# A nanobody against isochorismatase, one variant at a time

The target was an isochorismatase from Thiopseudomonas alkaliphila.

Target sequence: MLMTAEQSLLLLIDMQDKLVAAVDQPQQLVANCQWLLKLSQLLKVPIAATEQYAKGIGPTVAALQPYLEQVTVVDKTVFSCLASADFSQHYPLAQYQQFVLCGIEAHACILQTALQLLAQNKQVFVVVDSISARQPQDTHYALQRMQQQGAVLVTKEMVGFEWLRDAKHPAFKTFSQEFLR

Starting nanobody: QVQLQESGGGLVQPGGSLRLSCAASGLDISSHAMGWFRQAPGKEREFVAMIGRTGRSTDYADSVKGRFTISRDNGKNTVYLQMDSLKPEDTAVYYCAAYSLAGRPVTDPEYYDSWGQGTQVTVSS

A model of the two together, with the target as the first chain:
């Protein structure tokens, strides 16, 4: 099963300053999430975003904010995005078949969201170079569990090439020059 | 429980200025792109302006570019529309709205789910 731009929703989960500061390789994580947001804008793939307890934890990292100006950022206290009524109202599951996940934490909000999406017969793609957790071991076992349940593990470049499909795609030149440096 | 309340409308001469305000309660506007729409008698509601969550991104209908400026103050949970060089064709009820459905055109009122009651702007000869 290949990702298609027409059926995909990129879901950026809980990339808040205070949480990101504590995870493994936070600078690379932010760079890779930014890369995915830029790609989604280039290819007109919808973006959804969430924050956990924003009143207490604070906002999404500044580096990502320019790409979220027209994105409804759903504040939640539950860990799975699907357990949030606000998320379902703004991002109806019926409109998307493929969910492309990035953000934190791999073993918490990412894991619970992925498993509940799979239970709803959705295709779930976890961008492994664009997720993290405080401990690398939590990421490792979260990915193993998600894969065993039918999630597809991908890298950010797999997302780009699968959404484009063809070097003749109108956006491929921009992708090659600005994303594949 | 979501309430968007517009104010600042009124009667103005051509060439004049008005500043509309939209105060929100029950909704944290810092989570949403916000828009202004207007509806003249006998016409469909039309897009006027949009501002992104932090104010970094804006968009305007061609008919108002250069004359209208949208802004926001997230600390006051309020969006503004400064309207300069007003023309009789700007006469309409102006509505503030919260954009809700990411990835859809910000110019389409269908993708806004919280609306104010509107404020009348009348530009008379």
């Amino acid at each position: 099963m290949l990702m298609t731009a027409e059926q995909s929703l990129l879901l950026l989960i809980d990339m808040q300053d205070k949480l990101v500061a504590a995870v493994d390789q936070p600078q690379q994580l932010v760079a890779n999430c930014q890369w995915l947001l830029k790609l989604s804008q280039l290819l007109k793939v919808p973006i959804a975003a969430t924050e956990q307890y924003a009143k207490g934890i604070g906002p999404t990292v500044a580096a990502l904010q320019p790409y979220l100006e027209q994105v409804t950022v759903v504040d939640k206290t539950v860990f799975s995005c699907l357990a949030s009524a606000d998320f379902s109202q703004h991002y109806p599951l019926a409109q998307y078949q493929q969910f492309v996940l990035c953000g934190i934490e791999a073993h918490a909000c990412i894991l619970q969201t992925a498993l509940q999406l799979l239970a709803q017969n959705k295709q779930v793609f976890v961008v492994v170079d664009s997720i993290s957790a405080r401990q690398p071991q939590d990421t490792h076992y979260a990915l193993q569990r998600m894969q065993q349940q039918g999630a597809v593990l991908v890298t950010k470049e797999m997302v780009g090439f699968e959404w484009l499909r063809d070097a003749k795609h109108p956006a491929f030149k921009t992708f090659s020059q600005e994303f594949l440096r | 429980q979501v309430q968007l309340q517009e104010s600042g409308g009124g009667l103005v001469q051509p060439g004049g200025s008005l500043r509309l305000s939209c105060a929100a309660s029950g909704l944290d506007i810092s989570s949403h792109a916000m828009g202004w729409f207007r509806q003249a008698p006998g016409k469909e509601r039309e897009f006027v302006a949009m501002i992104g969550r932090t104010g970094r991104s804006t968009d305007y209908a061609d008919s108002v570019k250069g004359r209208f400026t949208i802004s926001r103050d997230n600390g006051k949970n309020t969006v503004y529309l400064q309207m300069d060089s007003l023309k009789p064709e700007d006469t309409a009820v102006y509505y503030c709205a919260a954009y809700s459905l990411a990835g859809r055109p910000v110019t389409d009122p269908e993708y806004y789910d919280s609306w104010g009651q509107g404020t009348q702007v009348t530009v008379s000869s």

All structures and outcomes here are computed, with no binding measurements behind them. Numbering is sequential along each chain, rather than following an antibody scheme.

The starting design sat along a target loop and the strand that follows it. In CDR1, S31 paired backbone to backbone with target V73, and H32 rested on T72. In CDR2, R53, T54, R56 and S57 gathered around target E69, while M50 lay against Q70. CDR3's Y99 also touched Q70 and hydrogen-bonded through its backbone to T72.

Each variant was built on the best design so far, called the parent, and compared with it.

## CDR2 and the neighboring loops

Once G52F was made in CDR2, the predicted interaction with the target was severely undermined. G52 had only grazed target E69, and the variant had no reliable docked structure. Glycine fits tight spaces and allows unusual backbone angles, so a phenyl ring may have crowded or distorted the loop.

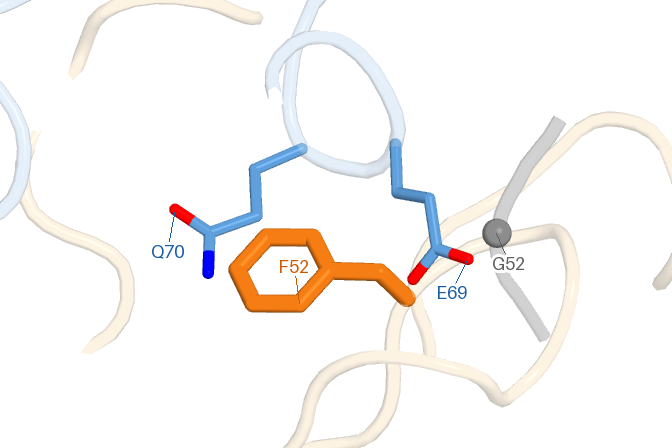
G52F near target E69 and Q70, with the old side chain in gray, the new one in orange and target residues in blue. Only one of the repeated predictions is pictured each time, with dashes for its possible hydrogen bonds; a bond that most other predictions lack is treated as absent in the text.

R104P, in CDR3: predicted binding deteriorated sharply versus the parent. R104 had just brushed target Q95, and the variant could not be placed with confidence. So faint a contact hardly explains the loss, but proline restricts the backbone and removes its NH, which may have reshaped CDR3.

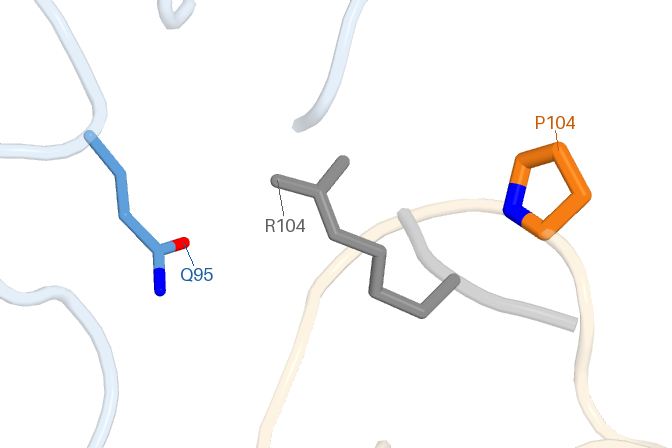
R104P beside target Q95.

Relative to the parent, R53H in CDR2 with S100H and R104Y in CDR3 greatly weakened the modeled association. R53 had hydrogen-bonded to target Q65 and the L68 backbone and lain against E69 and V73. S100 had lightly touched T72 and H90, as R104 had Q95. No dependable pose emerged. Histidine lacks arginine's reach, but the loss could not be assigned to any one mutation.

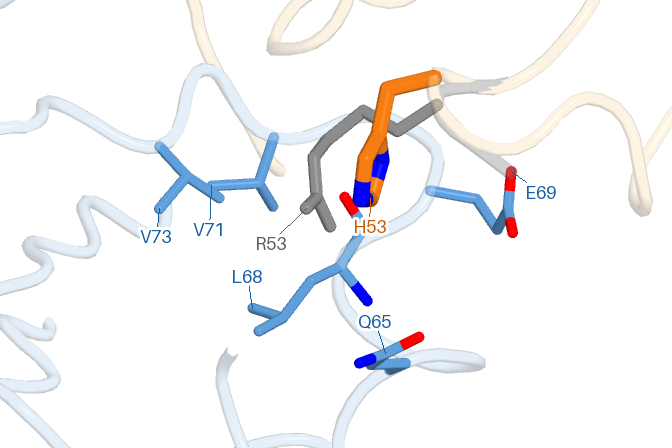
R53H with target Q65, L68, E69, V71 and V73.

Grafting S31P, G52R and Y99F onto the parent, one in each CDR, drastically loosened its predicted grip. The variant's position on the target was uncertain. Proline could have disturbed the backbone pairing with target V73, arginine could have crowded the space by E69, and phenylalanine removed a hydroxyl from the ring lying on Q70. Their effects were not separable.

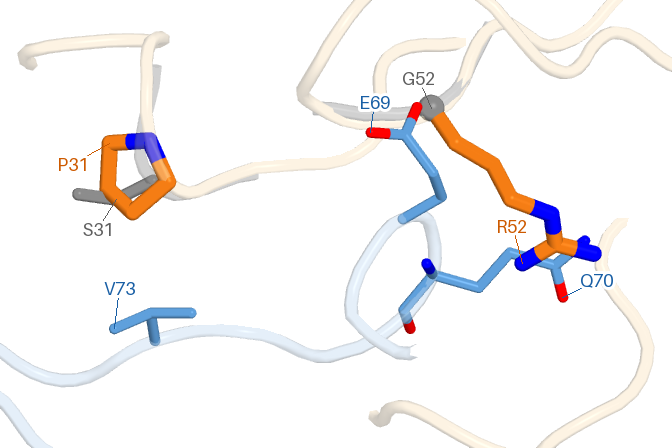
S31P and G52R, laid onto the earlier design's pose, with target E69, Q70 and V73.

For the G52E variant, we'd expect binding to be far weaker than the parent's. Again, glycine's glancing contact with target E69 gave way to no trustworthy pose. Glutamate might repel E69, but neutral phenylalanine had also fared badly, making space or backbone shape the likelier common cause.

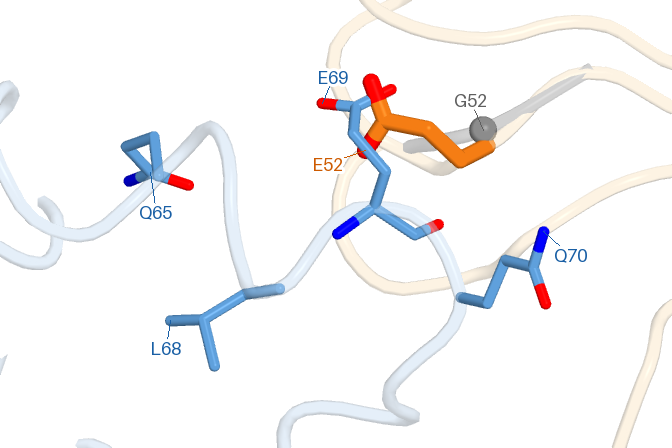
G52E, laid onto the earlier design's pose, with target Q65, L68, E69 and Q70.

With R53K in place, the predicted interaction was undermined. The arginine had linked target Q65, L68, E69 and V73, whereas the lysine variant did not dock convincingly. Both are positive, which suggests that the site depended on arginine's length and its broad, hydrogen-bonding guanidinium group.

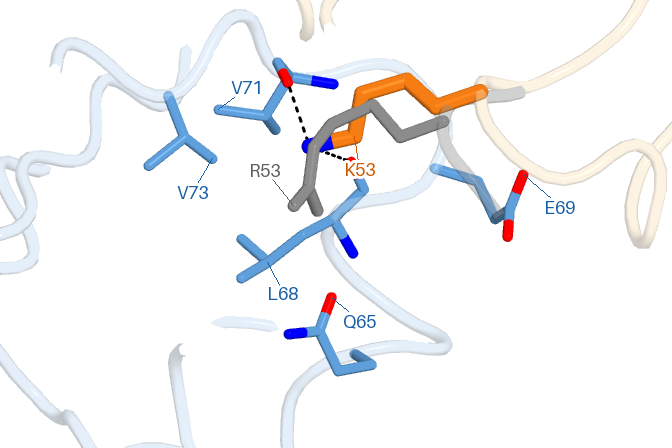
R53K with target Q65, L68, E69, V71 and V73.

## Along the target's Q65 to D75 stretch

S31M, in CDR1: computed binding held steady versus the parent. Methionine kept serine's backbone pairing with target V73 and also settled against V73 and V74. There was evidently room for a longer side chain, but the added nonpolar contact brought no clear gain.

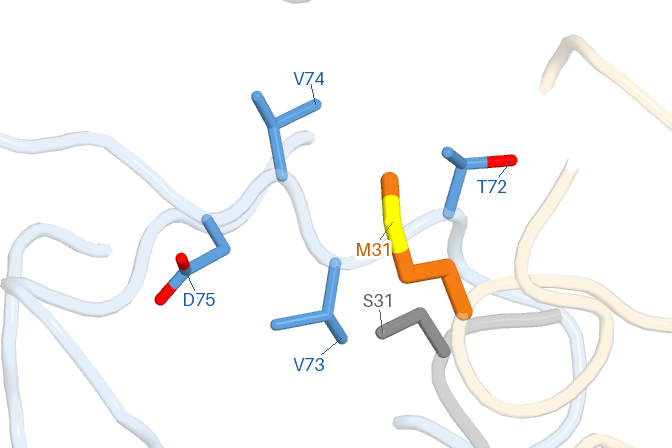
S31M with target T72, V73, V74 and D75.

Relative to the parent, V106I in CDR3 did not appreciably alter the predicted association. Valine and isoleucine both merely skimmed target Q70, so the extra carbon apparently found little to do. The starting design remained the parent.

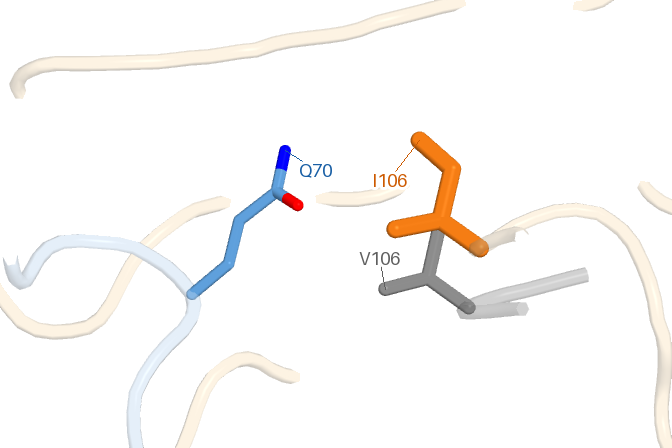
V106I beside target Q70.

Introducing T54R into CDR2 improved the parent's modeled grip. Threonine had pressed against target E69 and hydrogen-bonded to it through both side chain and backbone. Arginine kept the backbone bond and lay against Q65 instead. Its reach, and perhaps its positive charge near the acidic E69, may have outweighed the lost contacts, although no salt bridge appeared. This variant became the parent.

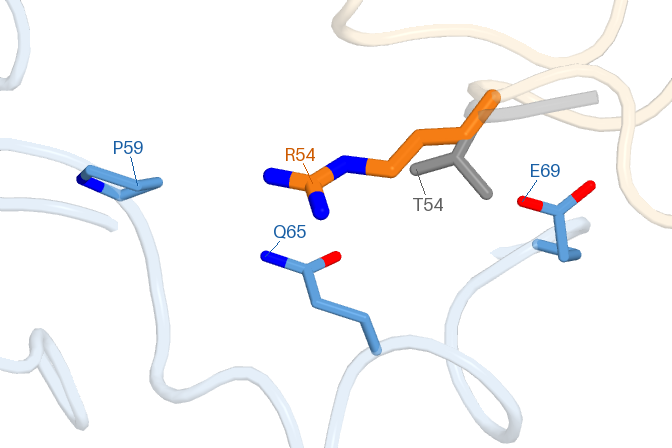
T54R with target P59, Q65 and E69.

For the S31R variant, we'd expect binding to be much stronger than the parent's. Arginine preserved serine's hydrogen bonds to the target V73 backbone, formed a salt bridge with E51 and leaned on D75. Binder H32 also gained a hydrogen bond to T72. Since methionine had offered length without benefit, the likely advantage was a positive charge delivered to these acidic residues. S31R was carried forward.

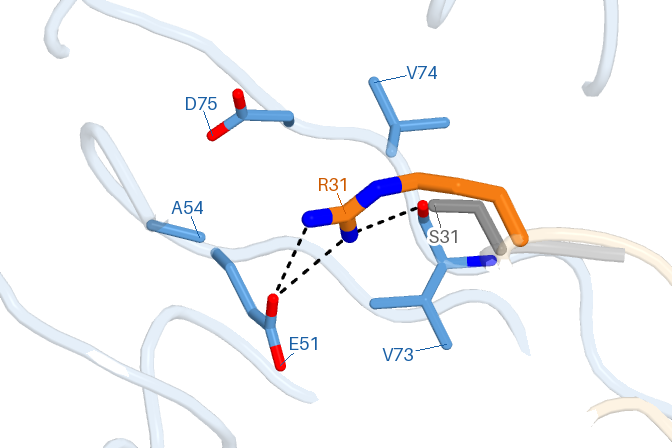
S31R with target E51, A54, V73, V74 and D75.

## Around target I47 and E69

Once S57T in CDR2 and A102S and D113A in CDR3 were made, the predicted interaction was strengthened. T57 kept serine's contacts with target E69 and added a side-chain hydrogen bond. A102 had rested on I47 and V71, whereas S102 stayed on V71 and hydrogen-bonded to the I47 backbone.

A113 gave up aspartate's hydrogen bond to target H90 and made no lasting contact. Meanwhile, binder S100 gained a bond to H90, R104 gained one to Q95, and H32 lost its bond to T72. Small hydroxyl groups seemed to suit these polar partners, but no mutation could be credited individually. All three passed into the new parent.

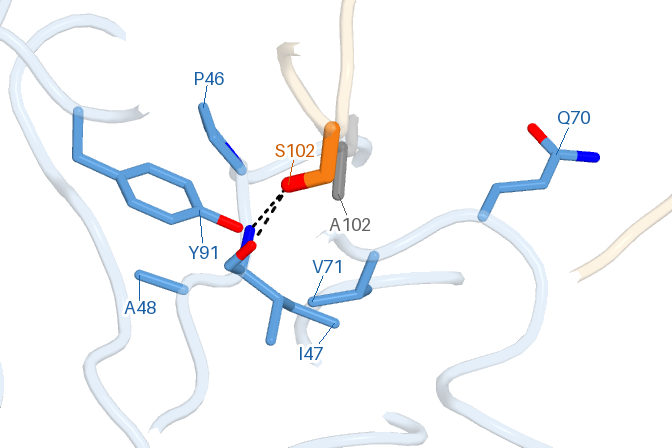
A102S with target P46, I47, A48, Q70, V71 and Y91.

G52S: predicted binding deteriorated versus the parent. Unlike glycine, serine pressed against target E69 and hydrogen-bonded to it. R54 also gained a salt bridge to E69, and H32 touched H90. However, binder G55, R56 and T57 all lost their backbone hydrogen bonds to E69. Even a small side chain seemed to displace the glutamate from its cradle in CDR2, at a cost the new contacts did not repay.

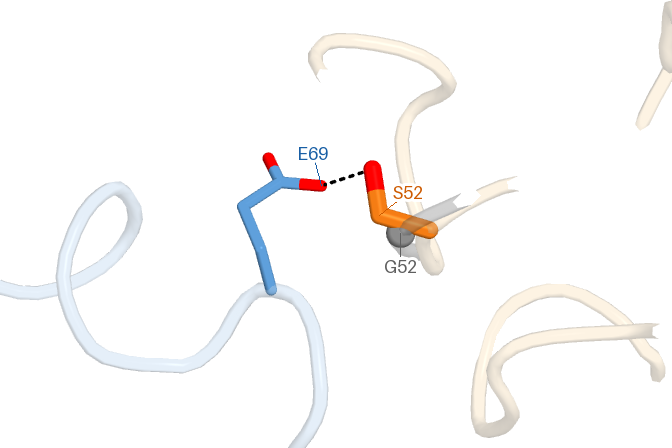
G52S beside target E69.

Relative to the parent, G52T greatly weakened the computed association. Threonine likewise bonded to and rested on target E69, and H32 again reached H90. Binder G55 and R56 lost their backbone bonds to E69, and M50 came off Q70. The branched side chain probably disturbed the loop more than serine had, consistent with a position that had no room to spare.

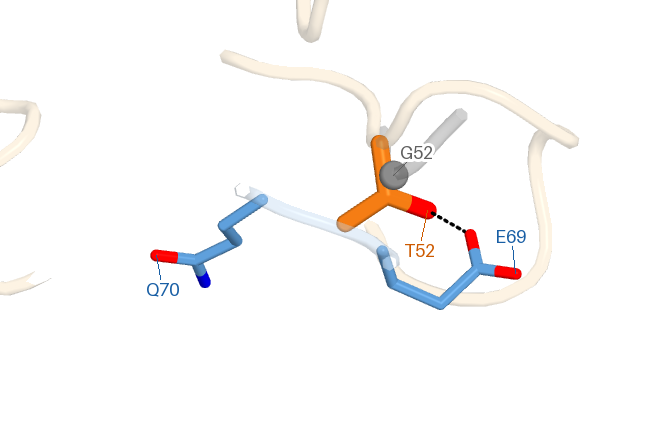
G52T with target E69 and Q70.

## The CDR3 edge and the CDR2 turn

Grafting R104H onto the parent left its predicted grip essentially unchanged. Histidine hydrogen-bonded to target Q95, just as arginine had. This position apparently did not need a long, charged side chain, which fits the idea that proline had harmed the backbone. The parent was retained.

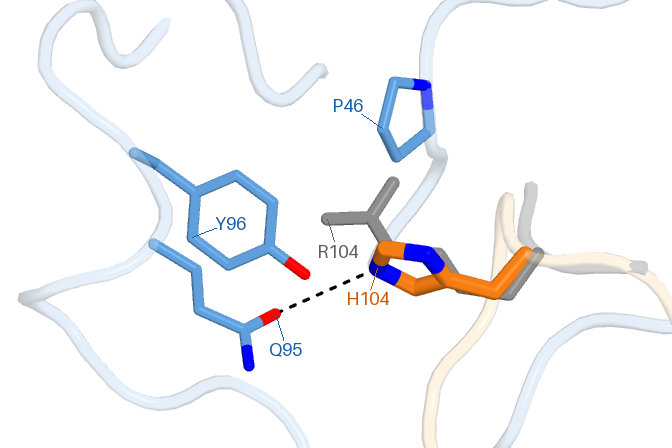
R104H with target P46, Q95 and Y96.

For the variant combining R56K and T57S in CDR2 with S102I in CDR3, we'd expect binding to be far weaker than the parent's. K56 reproduced arginine's contacts with target E69, but S57 kept only the backbone bond, losing threonine's side-chain bond and packing. I102 spread over P46, I47, V71 and Y91 while giving up serine's bond to the I47 backbone. Lost polar contacts or crowding by isoleucine could explain the drop, though no mutation was tested alone.

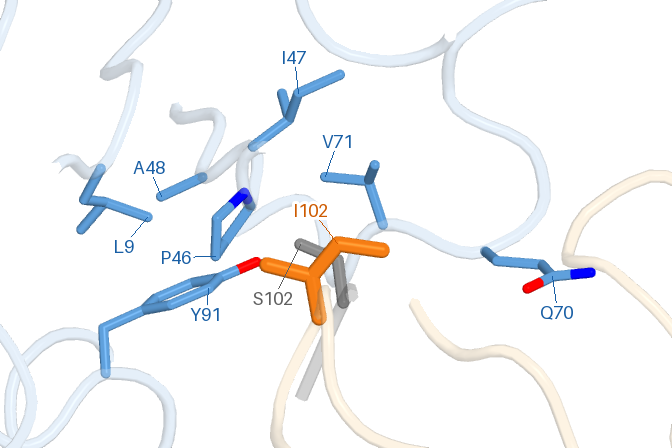
S102I with target L9, P46, I47, A48, Q70, V71 and Y91.

After R56Y, the modeled interaction stayed about the same as in the parent. Tyrosine kept arginine's backbone bond and packing with target E69 and also touched P66. Binder V106 settled onto Q70, while R53 lost its bond to the L68 backbone. Position 56 seemed to contribute mainly through its backbone, and the mutation was not kept.

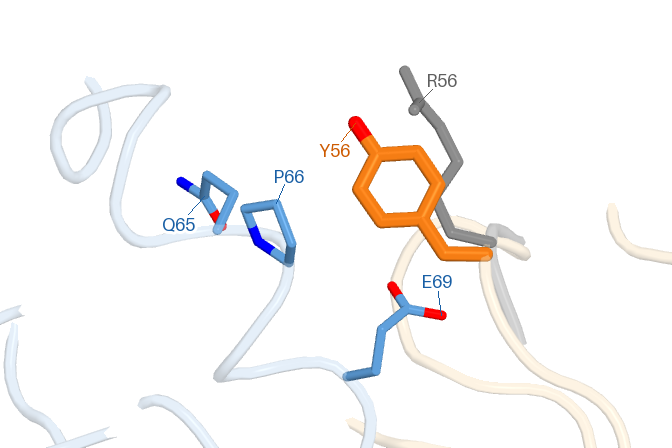
R56Y with target Q65, P66 and E69.

R53T: predicted binding deteriorated sharply versus the parent. Threonine stayed in contact with target E69 but lost arginine's hydrogen bonds to Q65 and L68 and its packing on V73. The bonds from T57's side chain to E69 and from R104 to Q95 also disappeared. New contacts from H32 to T72 and H90, and from S102 to I47, did not compensate. As with lysine, arginine's combination of reach and hydrogen bonding appeared hard to replace.

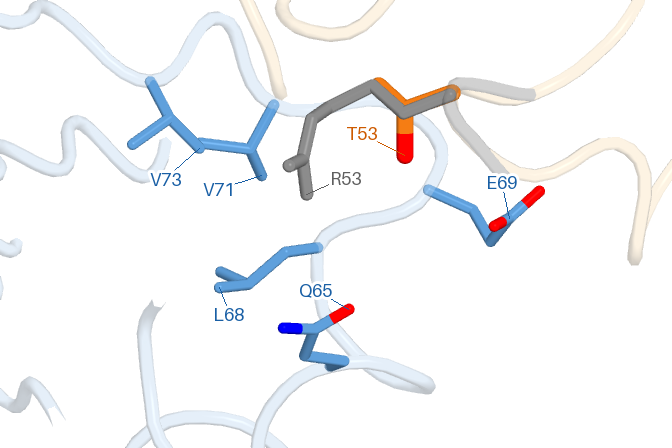
R53T with target Q65, L68, E69, V71 and V73.

## What the target wants from a binder

The best design carried S31R, T54R, S57T, A102S and D113A. It was predicted to bind far better than the starting nanobody, with a confidently modeled interface.

Final sequence: QVQLQESGGGLVQPGGSLRLSCAASGLDISRHAMGWFRQAPGKEREFVAMIGRRGRTTDYADSVKGRFTISRDNGKNTVYLQMDSLKPEDTAVYYCAAYSLSGRPVTDPEYYASWGQGTQVTVSS

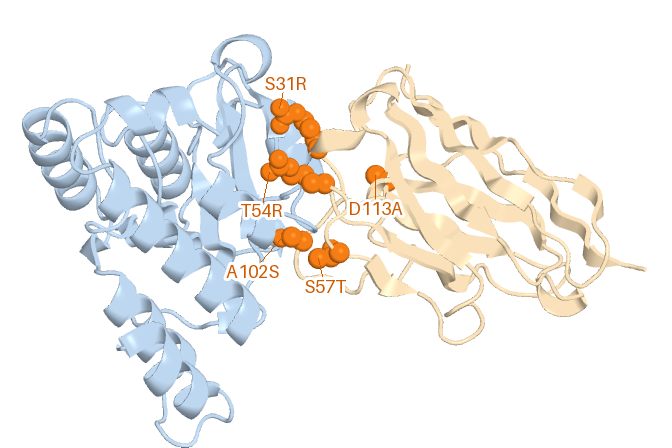
The final complex, with the target in pale blue, the binder in pale orange and side chains that differ from the start as orange spheres.

The predictions favor a CDR2 that cradles target E69 with backbone hydrogen bonds from positions 53 through 57. They call for glycine at binder position 52, arginine at 53 to reach target Q65 and L68, and arginine over threonine at 54. In CDR1, they favor arginine at 31, paired with the V73 backbone and extending toward acidic E51 and D75.

In CDR3, the model held target T72 through the backbones of Y99 and S100. Small hydroxyl side chains at CDR2 position 57 and CDR3 position 102, together with alanine at 113, were favored only as a set. Tyrosine at 56, histidine at 104 and isoleucine at 106 were each tolerated without predicted gain.

The predictions argue against adding a side chain at 52, shortening the arginine at 53 or placing proline at 104. They also caution against chasing extra contacts at the expense of the backbone bonds around E69.